Mutating a nanobody against a Leptospira AraC/XylS-type protein

The target is an HTH araC/xylS-type domain-containing protein from Leptospira stimsonii.

Target sequence: MISVRTAPGLIIIYFYIIEYNFPIFLQKEITENFTELEPGEYSDKTHLTGNSRNLLEGVNLDKIEENVNQFLTNREYLDEEIRLPDFSAYIGLSTHQASYYLNHYRKLSFSDFLNYHRLEEAKQLILSKKNLNLLEIAFECGFNSPSSFRRACLKFAEKTPKELRNQLIQEEPTLQKLELQTQS

Starting nanobody, numbered sequentially: QVQLVESGGGLVQAGGSLRLSCAASGFTYSDYEMHWYRQAPGKEREWVAAIDSDDGDTHYADSVKGRFTISRDNAKNTVYLQMNSLKPEDTAVYYCNVEILTAYRDLEDYWGQGTQVTVSA

The two are predicted to dock like this:
């Protein structure tokens, strides 16, 4: 992990893209959202009363992680119409199992899981497609409204889209300099 | 308090035009976005267009791009939606929405009551 210092894409290191780490503020938000109803979430009425068991018992977690990594590598989160059942089928779980996996292992709801990765894509587009305004970037990344993009920026980066863009542009010369040093 | 009043809806034949207005009042700060949404009977509310308070950046849903134009008049604190080349599928209640970033960095959103647009074949 640490030995990837020479990898291209220093922006990824800057924004924790390579690893599935959770920033401290994200952990707080997950705890608060865990008790709220998620849009499109199935099932949870009966599961609260007696299903404290690990829903992934007997599941090959290495295979699930491989499928999730394939989902991310193929950038399936850019599809604005993707729903939990689609994700579940992609990674080989039932919807209840997929929700359990995300909440327990990724510490995110499905909506937050998608929007986290969509936001990471948006950060890259801000620098690579400077001819697009922030609203255009949001929709390129699978956000279906400007509101969902603003909320993701505040939740995961603690910045508005404009603040985030300004920060990334201001830091770009430093990031490019670090990238050149690691390539040589 | 924050109030949004839409007007300009009505009945129009396909290919026609309408101009919607949203008069906004009750807020005095600089970081907000104005939006138009619409909701057809039996369907979910969908986003149509947005304009940013500071730089005037705009964006449109693909279904209306090239036919609709969002604009604002800062002196009147009013946002407009010019709708040209209207189609029957544009029939919906159109809602004005403002999303305001507070000093405590909370997002608050406010909605108008909506104005009906009906496009006949």
């Amino acid at each position: 992990m640490i030995s990837v210092r020479t990898a291209p894409g220093l922006i990824i290191i800057y924004f924790y893209i390579i690893e599935y780490n959770f920033p401290i503020f994200l952990q707080k938000e997950i705890t608060e959202n865990f008790t709220e109803l998620e849009p499109g979430e199935y099932s949870d009425k009966t599961h609260l009363t007696g299903n404290s068991r690990n829903l992934l018992e007997g599941v090959n977690l290495d295979k699930i992680e491989e499928n999730v990594n394939q989902f991310l590598t193929n950038r399936e989160y850019l599809d604005e119409e993707i729903r939990l059942p689609d994700f579940s089928a992609y990674i080989g779980l039932s919807t209840h199992q997929a929700s359990y996996y995300l909440n327990h292992y990724r510490k995110l709801s499905f909506s937050d899981f998608l929007n986290y990765h969509r936001l990471e894509e948006a950060k890259q587009l801000i620098l690579s497609k400077k001819n697009l305004n922030l609203l255009e970037i949001a929709f390129e990344c699978g956000f279906n409204s400007p509101s969902s993009f603003r909320r993701a920026c505040l939740k995961f980066a603690e910045k508005t889209p404009k603040e985030l863009r300004n920060q990334l542009i201001q830091e770009e010369p430093t990031l490019q300099k670090l990238e050149l040093q690691t390539q040589s | 308090q924050v109030q949004l009043v839409e007007s300009g809806g009505g009945l129009v034949q396909a290919g026609g035009s309408l101009r919607l207005s949203c008069a906004a009042s009750g807020f005095t700060y600089s970081d907000y976005e104005m939006h138009w949404y619409r909701q057809a009977p039996g369907k979910e509310r969908e986003w149509v267009a947005a304009i940013d308070s500071d730089d005037g950046d705009t964006h449109y849903a693909d279904s209306v791009k090239g036919r609709f134009t969002i604009s604002r008049d800062n002196a009147k604190n009013t946002v407009y939606l010019q709708m040209n080349s209207l189609k029957p599928e544009d029939t919906a209640v159109y809602y004005c929405n403002v999303e305001i970033l507070t000093a405590y960095r909370d997002l608050e959103d406010y909605w108008g009551q909506g104005t009906q647009v009906t496009v006949s074949a």

All structures and binding effects here are predicted by computer, not measured at the bench.

Problem: What do p.Asp31Asn, p.Thr58Asn, p.Leu101Phe and p.Asp109Arg do to the starting nanobody?

Solution: They are predicted to be strongly deleterious, leaving no reliable pose. Asp31 in CDR1 and Asp109 in CDR3 originally pair with the target's Arg150 and Arg151. Removing both acids and adding an arginine may be costly, though no mutation is isolated.

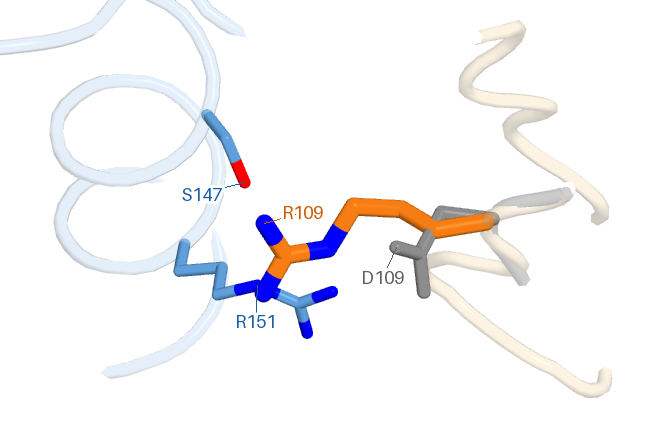
p.Asp109Arg overlaid on the earlier pose near Ser147 and Arg151, with the old side chain gray, the new orange and target residues blue. Throughout, dashed lines are the polar contacts of just the one model drawn; the text follows the consensus of the predictions, so the two can differ.

Problem: How about p.Glu33Phe, p.Asp55Glu, p.Tyr104Pro and p.Leu107Pro?

Solution: This mutant underperforms in silico, and its placement is uncertain. It gives up Glu33's salt bridge to the target's Arg150 and the Leu107 side chain that rests on Arg150, Arg151 and Leu154. The prolines may also distort CDR3.

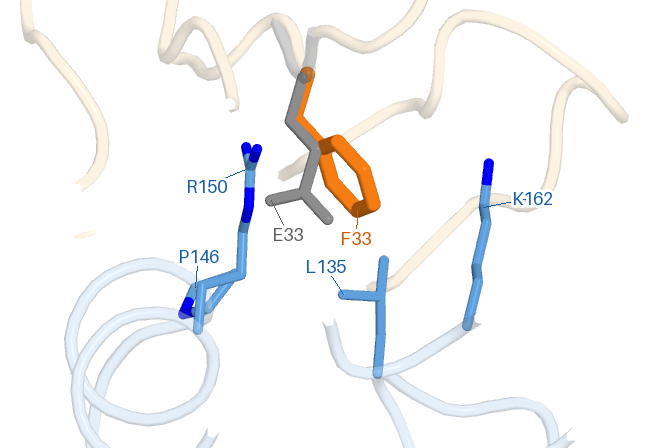
p.Glu33Phe overlaid on the earlier pose near the target's Pro146 and Arg150.

Problem: Does CDR3 accept p.Leu101Lys?

Solution: Affinity is expected to drop sharply. Leu101 lies against the target's Leu154, and with lysine no dependable pose emerges. A positive charge probably suits neither that hydrophobic neighbor nor nearby Arg150.

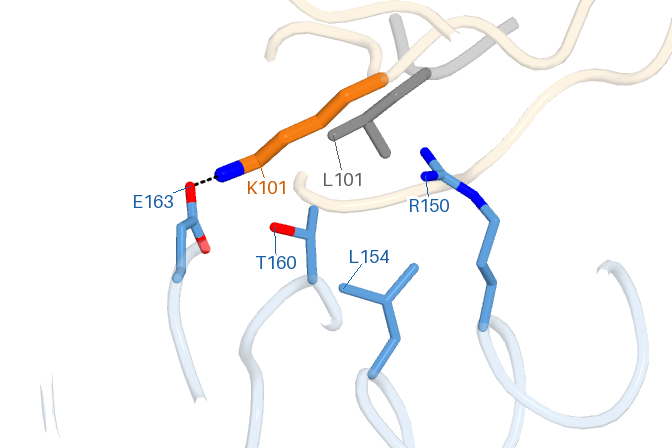
p.Leu101Lys with the target's Arg150 and Leu154.

Problem: What happens with p.Glu99Asn, also in CDR3?

Solution: The mutant is predicted to bind more tightly and becomes the current lead. Glu99 forms salt bridges with the target's Arg150 and Arg151 and a hydrogen bond with Ser147, whereas Asn99 simply hydrogen-bonds to Arg150. The contacts alone don't explain the gain, but a shorter, neutral side chain may be easier to bury.

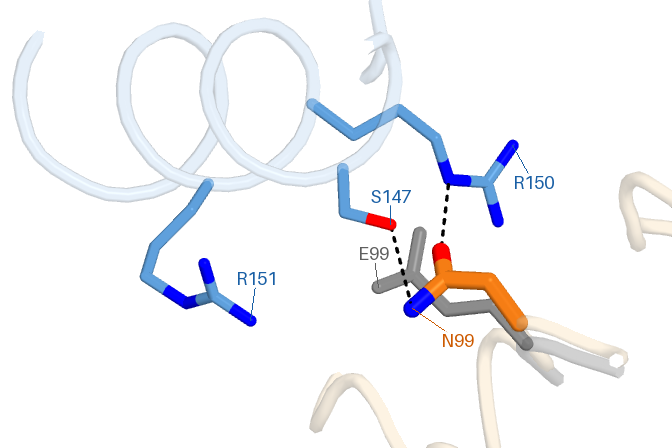
p.Glu99Asn with the target's Ser147, Arg150 and Arg151.

Problem: How does the current lead take p.Asp31His, p.Glu33Met, p.Leu101Phe and p.Leu107Ser?

Solution: The set is expected to hurt badly, and no convincing complex forms. Both CDR1 salt bridges to the target's Arg150 are removed, and serine is probably too small and polar to replace Leu107 against Arg150, Arg151 and Leu154. Their separate effects are unknown.

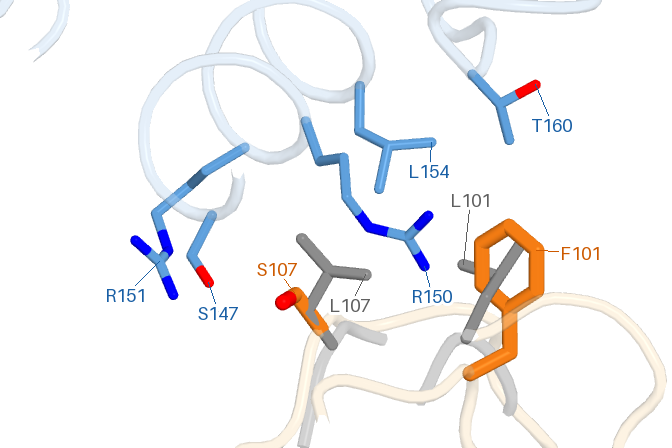
p.Leu107Ser and p.Leu101Phe overlaid on the earlier pose near the target's Arg150, Arg151 and Leu154.

Problem: What follows from p.Asp57Ser, p.Asn99Glu, p.Ala103Ser and p.Tyr104Gly?

Solution: Weaker binding is predicted. Glu99 regains the target's Ser147 and Arg151, and the nanobody's Ala50 settles against Pro146. However, CDR2 lets go of the target's Asn133, losing both residue 57's packing and Thr58's backbone hydrogen bond. Positions 103 and 104 make no lasting contact either way.

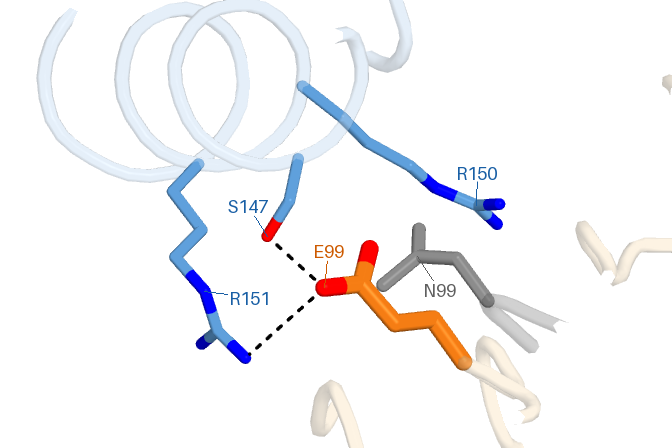
p.Asn99Glu with the target's Ser147, Arg150 and Arg151.

Problem: What is the effect of p.Arg105Lys in CDR3?

Solution: It underperforms by a wide margin in silico. Arg105 forms a salt bridge with the target's Glu163, and the mutant has no trustworthy pose. Since lysine keeps the charge, arginine's reach and hydrogen-bonding geometry probably matter.

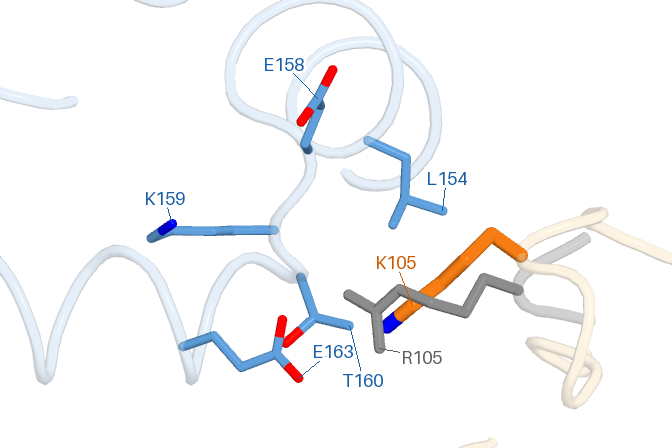
p.Arg105Lys overlaid on the earlier pose near the target's Glu158 and Glu163.

Problem: Where do p.Asp31Gln, p.Asp52Tyr, p.Asp57Leu and p.Asp109Asn take the design?

Solution: They are expected to reduce affinity greatly, with no clear docking position. In the current lead, these aspartates meet the target's Arg150, Lys162, Asn133 and Arg151, respectively. Shedding so much negative charge at once may be too much for this basic surface.

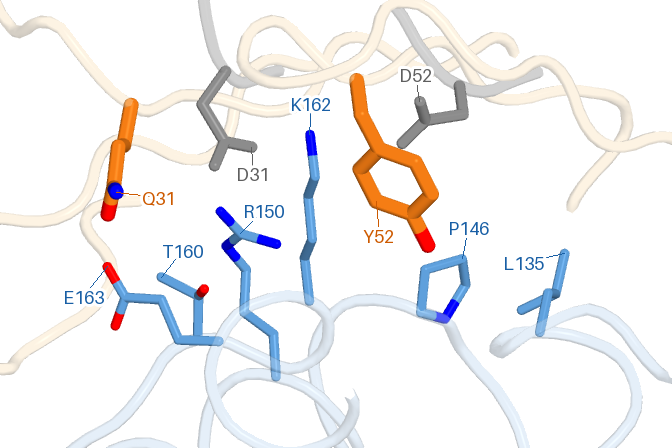
p.Asp52Tyr and p.Asp31Gln with the target's Arg150 and Lys162.

Problem: How does p.Glu33Leu fare in CDR1?

Solution: It is predicted to be beneficial and joins Asn99 in the current lead. Leucine forfeits the salt bridge to the target's Arg150 but still leans on that residue and now touches Pro146. New hydrogen bonds run from His35 to the target's Ser147 and from Asn99 to Arg150, the latter involving backbone. The proline ring and arginine's carbon stem seem to offer a nonpolar pocket.

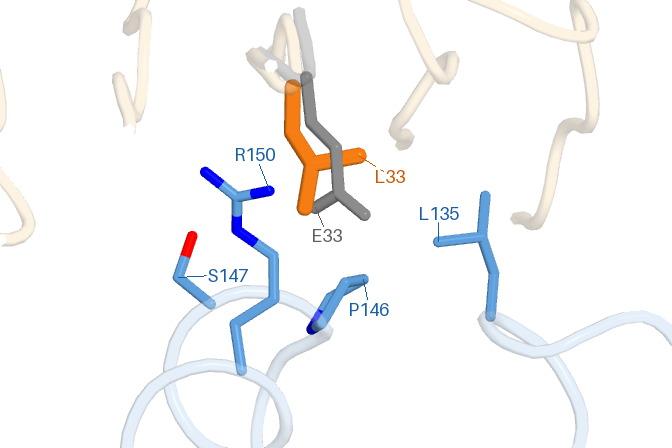
p.Glu33Leu with the target's Pro146, Ser147 and Arg150.

Problem: And p.Arg105Asn?

Solution: Much weaker binding is predicted, without a credible pose. Short, neutral asparagine cannot reproduce the salt bridge to the target's Glu163. Together with the lysine mutant, this suggests a need for arginine itself.

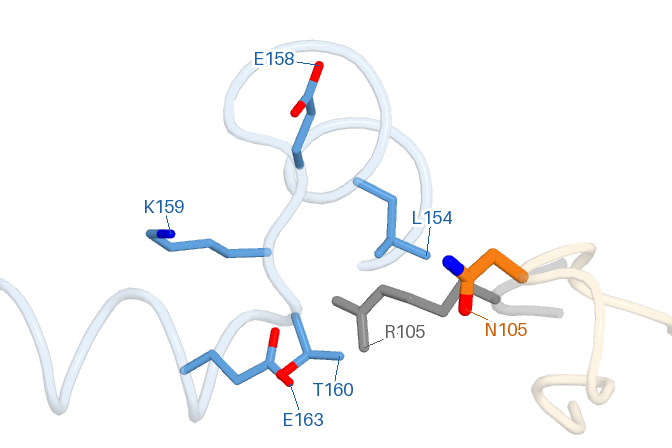
p.Arg105Asn overlaid on the earlier pose near the target's Glu158 and Glu163.

Problem: What comes of p.His35Gln, p.Asp54Trp, p.Ala103Ser and p.Asp109Asn?

Solution: This mutant outperforms the current lead in silico, and all four mutations carry forward. Gln35 keeps the hydrogen bond to the target's Ser147 but leaves Pro146. In CDR2, Trp54 lies against the target's Arg150 and Lys162, as aromatic rings often do with cationic side chains. Asp52, Asp54 and Asp55 lose their salt bridges to Lys162, and Asp55 pairs with the target's Arg165 instead. Asn109 trades its salt bridge to Arg151 for a glancing contact, while Ser103 stays clear of the target. No single mutation can claim the gain.

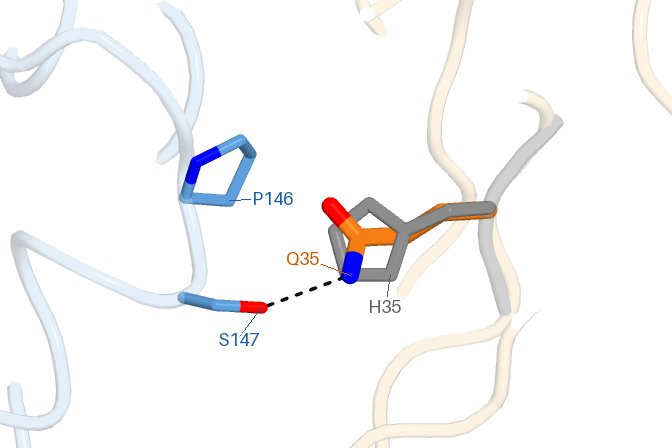
p.His35Gln with the target's Pro146 and Ser147.

Problem: What does p.Leu33Phe do?

Solution: It is predicted to be highly deleterious. Phe33 keeps the target's Pro146 and Arg150 and adds Ser147, but the nanobody's Trp54 loses its packing against Arg150. The larger ring may crowd the pocket and disturb its neighbors.

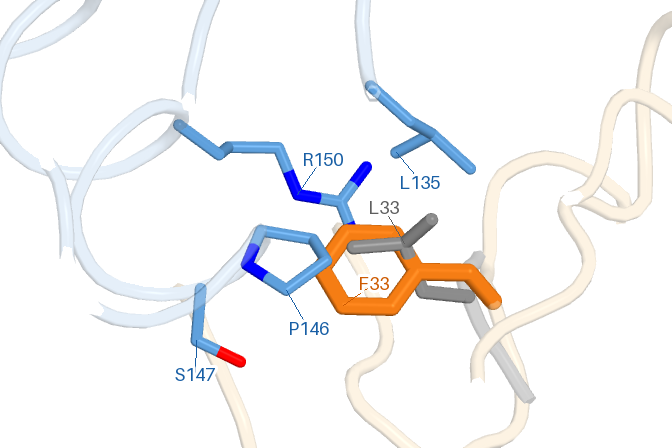
p.Leu33Phe with the target's Pro146, Ser147 and Arg150.

Problem: How do p.Asp31Ile, p.Gln35Asp, p.Asp52Glu and p.Ile100Val play out?

Solution: A large loss of affinity is expected. The nanobody adopts a different pose, in which none of these residues holds the target steadily. Losing Asp31's salt bridge to the target's Arg150 and Gln35's hydrogen bond to Ser147 plausibly contributes, since Asp52 and Ile100 only graze the target to begin with.

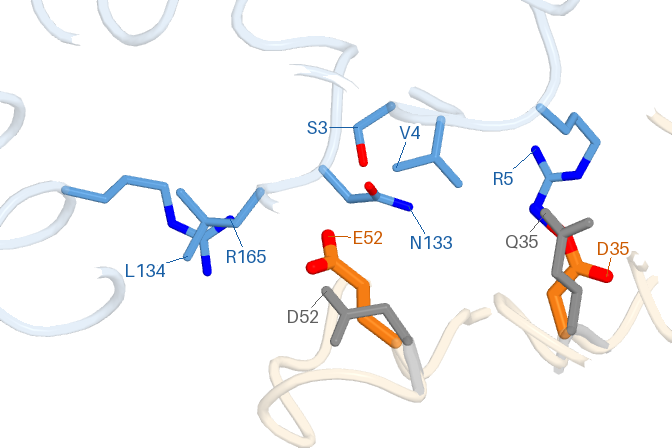
p.Asp52Glu and p.Gln35Asp, with the old binder overlaid on the new pose near the target's Arg5, Asn133 and Arg165.

Problem: What does p.Asp57Ser do by itself?

Solution: It is expected to hurt considerably. Serine again fails to keep Asp57's contact with the target's Asn133. Trp54 also comes away from the target's Arg150, and Asp55 from Arg165, suggesting that Asp57 helps position CDR2.

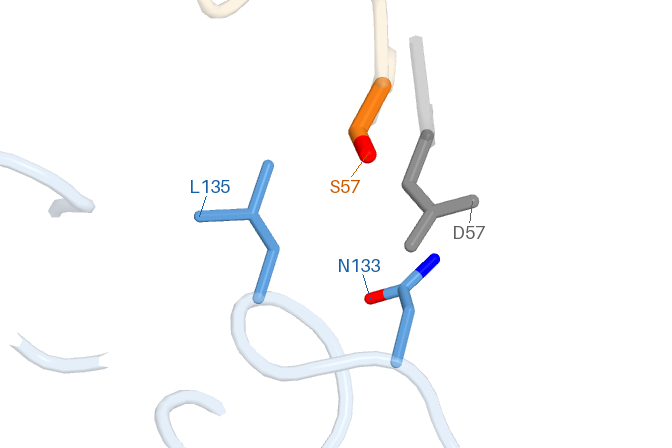
p.Asp57Ser with the target's Asn133 and Leu135.

Problem: What about p.Tyr32Arg, p.Leu33Phe, p.Ala50Lys and p.His59Tyr?

Solution: The mutant is predicted to bind far more weakly, and its position is unresolved. Phe33 is already unfavorable alone. Arg32 adds positive charge near the target's Arg150, Lys50 does so beside nonpolar Leu135 and Pro146, and Tyr59 replaces a histidine seated on Leu135, Glu136 and Phe139. Any of these could contribute.

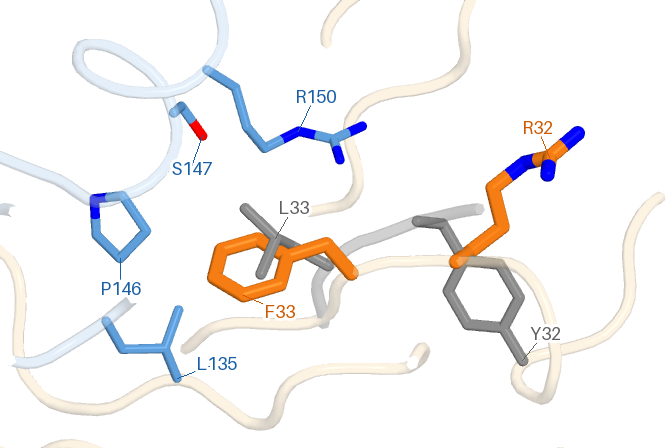
p.Leu33Phe and p.Tyr32Arg overlaid on the earlier pose near the target's Pro146 and Arg150.

The best design combines p.Glu33Leu, p.His35Gln, p.Asp54Trp, p.Glu99Asn, p.Ala103Ser and p.Asp109Asn. It far outperforms the starting nanobody in silico, with a confidently modelled interface.

Final sequence: QVQLVESGGGLVQAGGSLRLSCAASGFTYSDYLMQWYRQAPGKEREWVAAIDSWDGDTHYADSVKGRFTISRDNAKNTVYLQMNSLKPEDTAVYYCNVNILTSYRDLENYWGQGTQVTVSA

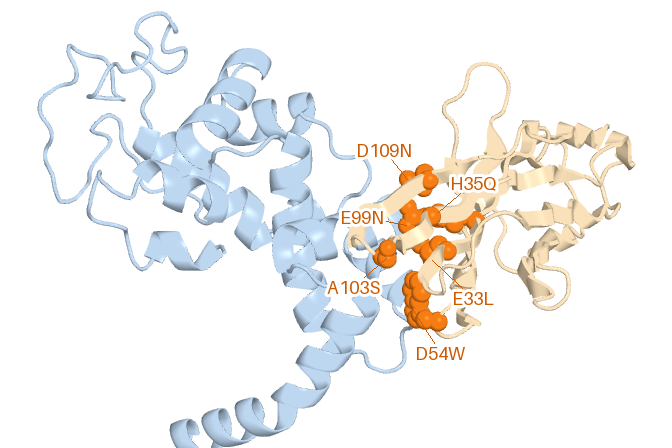
The final complex, with the target pale blue, the nanobody pale orange and mutated side chains as orange spheres.

The predictions favor surrounding the target's Arg150 with mixed chemistry: an acid at nanobody position 31, leucine at 33, a neutral amide at 99 and leucine at 107, which also covers Arg151 and Leu154. Trp54 against Arg150 and Lys162, and Gln35 bonding to Ser147, fit too, though they are tested only as part of a set.

Around that center, the modelled interface rests on Arg105 pairing with the target's Glu163, Asp55 with Arg165, and Asp57 and Thr58 holding Asn133. Framework Trp47 covers the target's Phe139 and Pro146, while His59 sits on Leu135, Glu136 and Phe139.

The predictions argue against phenylalanine at 33, serine at 57, lysine at 101, and lysine or asparagine at 105. Mutants stripping several acids from around Arg150 and Arg151 at once also fare poorly, yet selected salt bridges can profitably give way to well-fitted packing or a neutral hydrogen bond.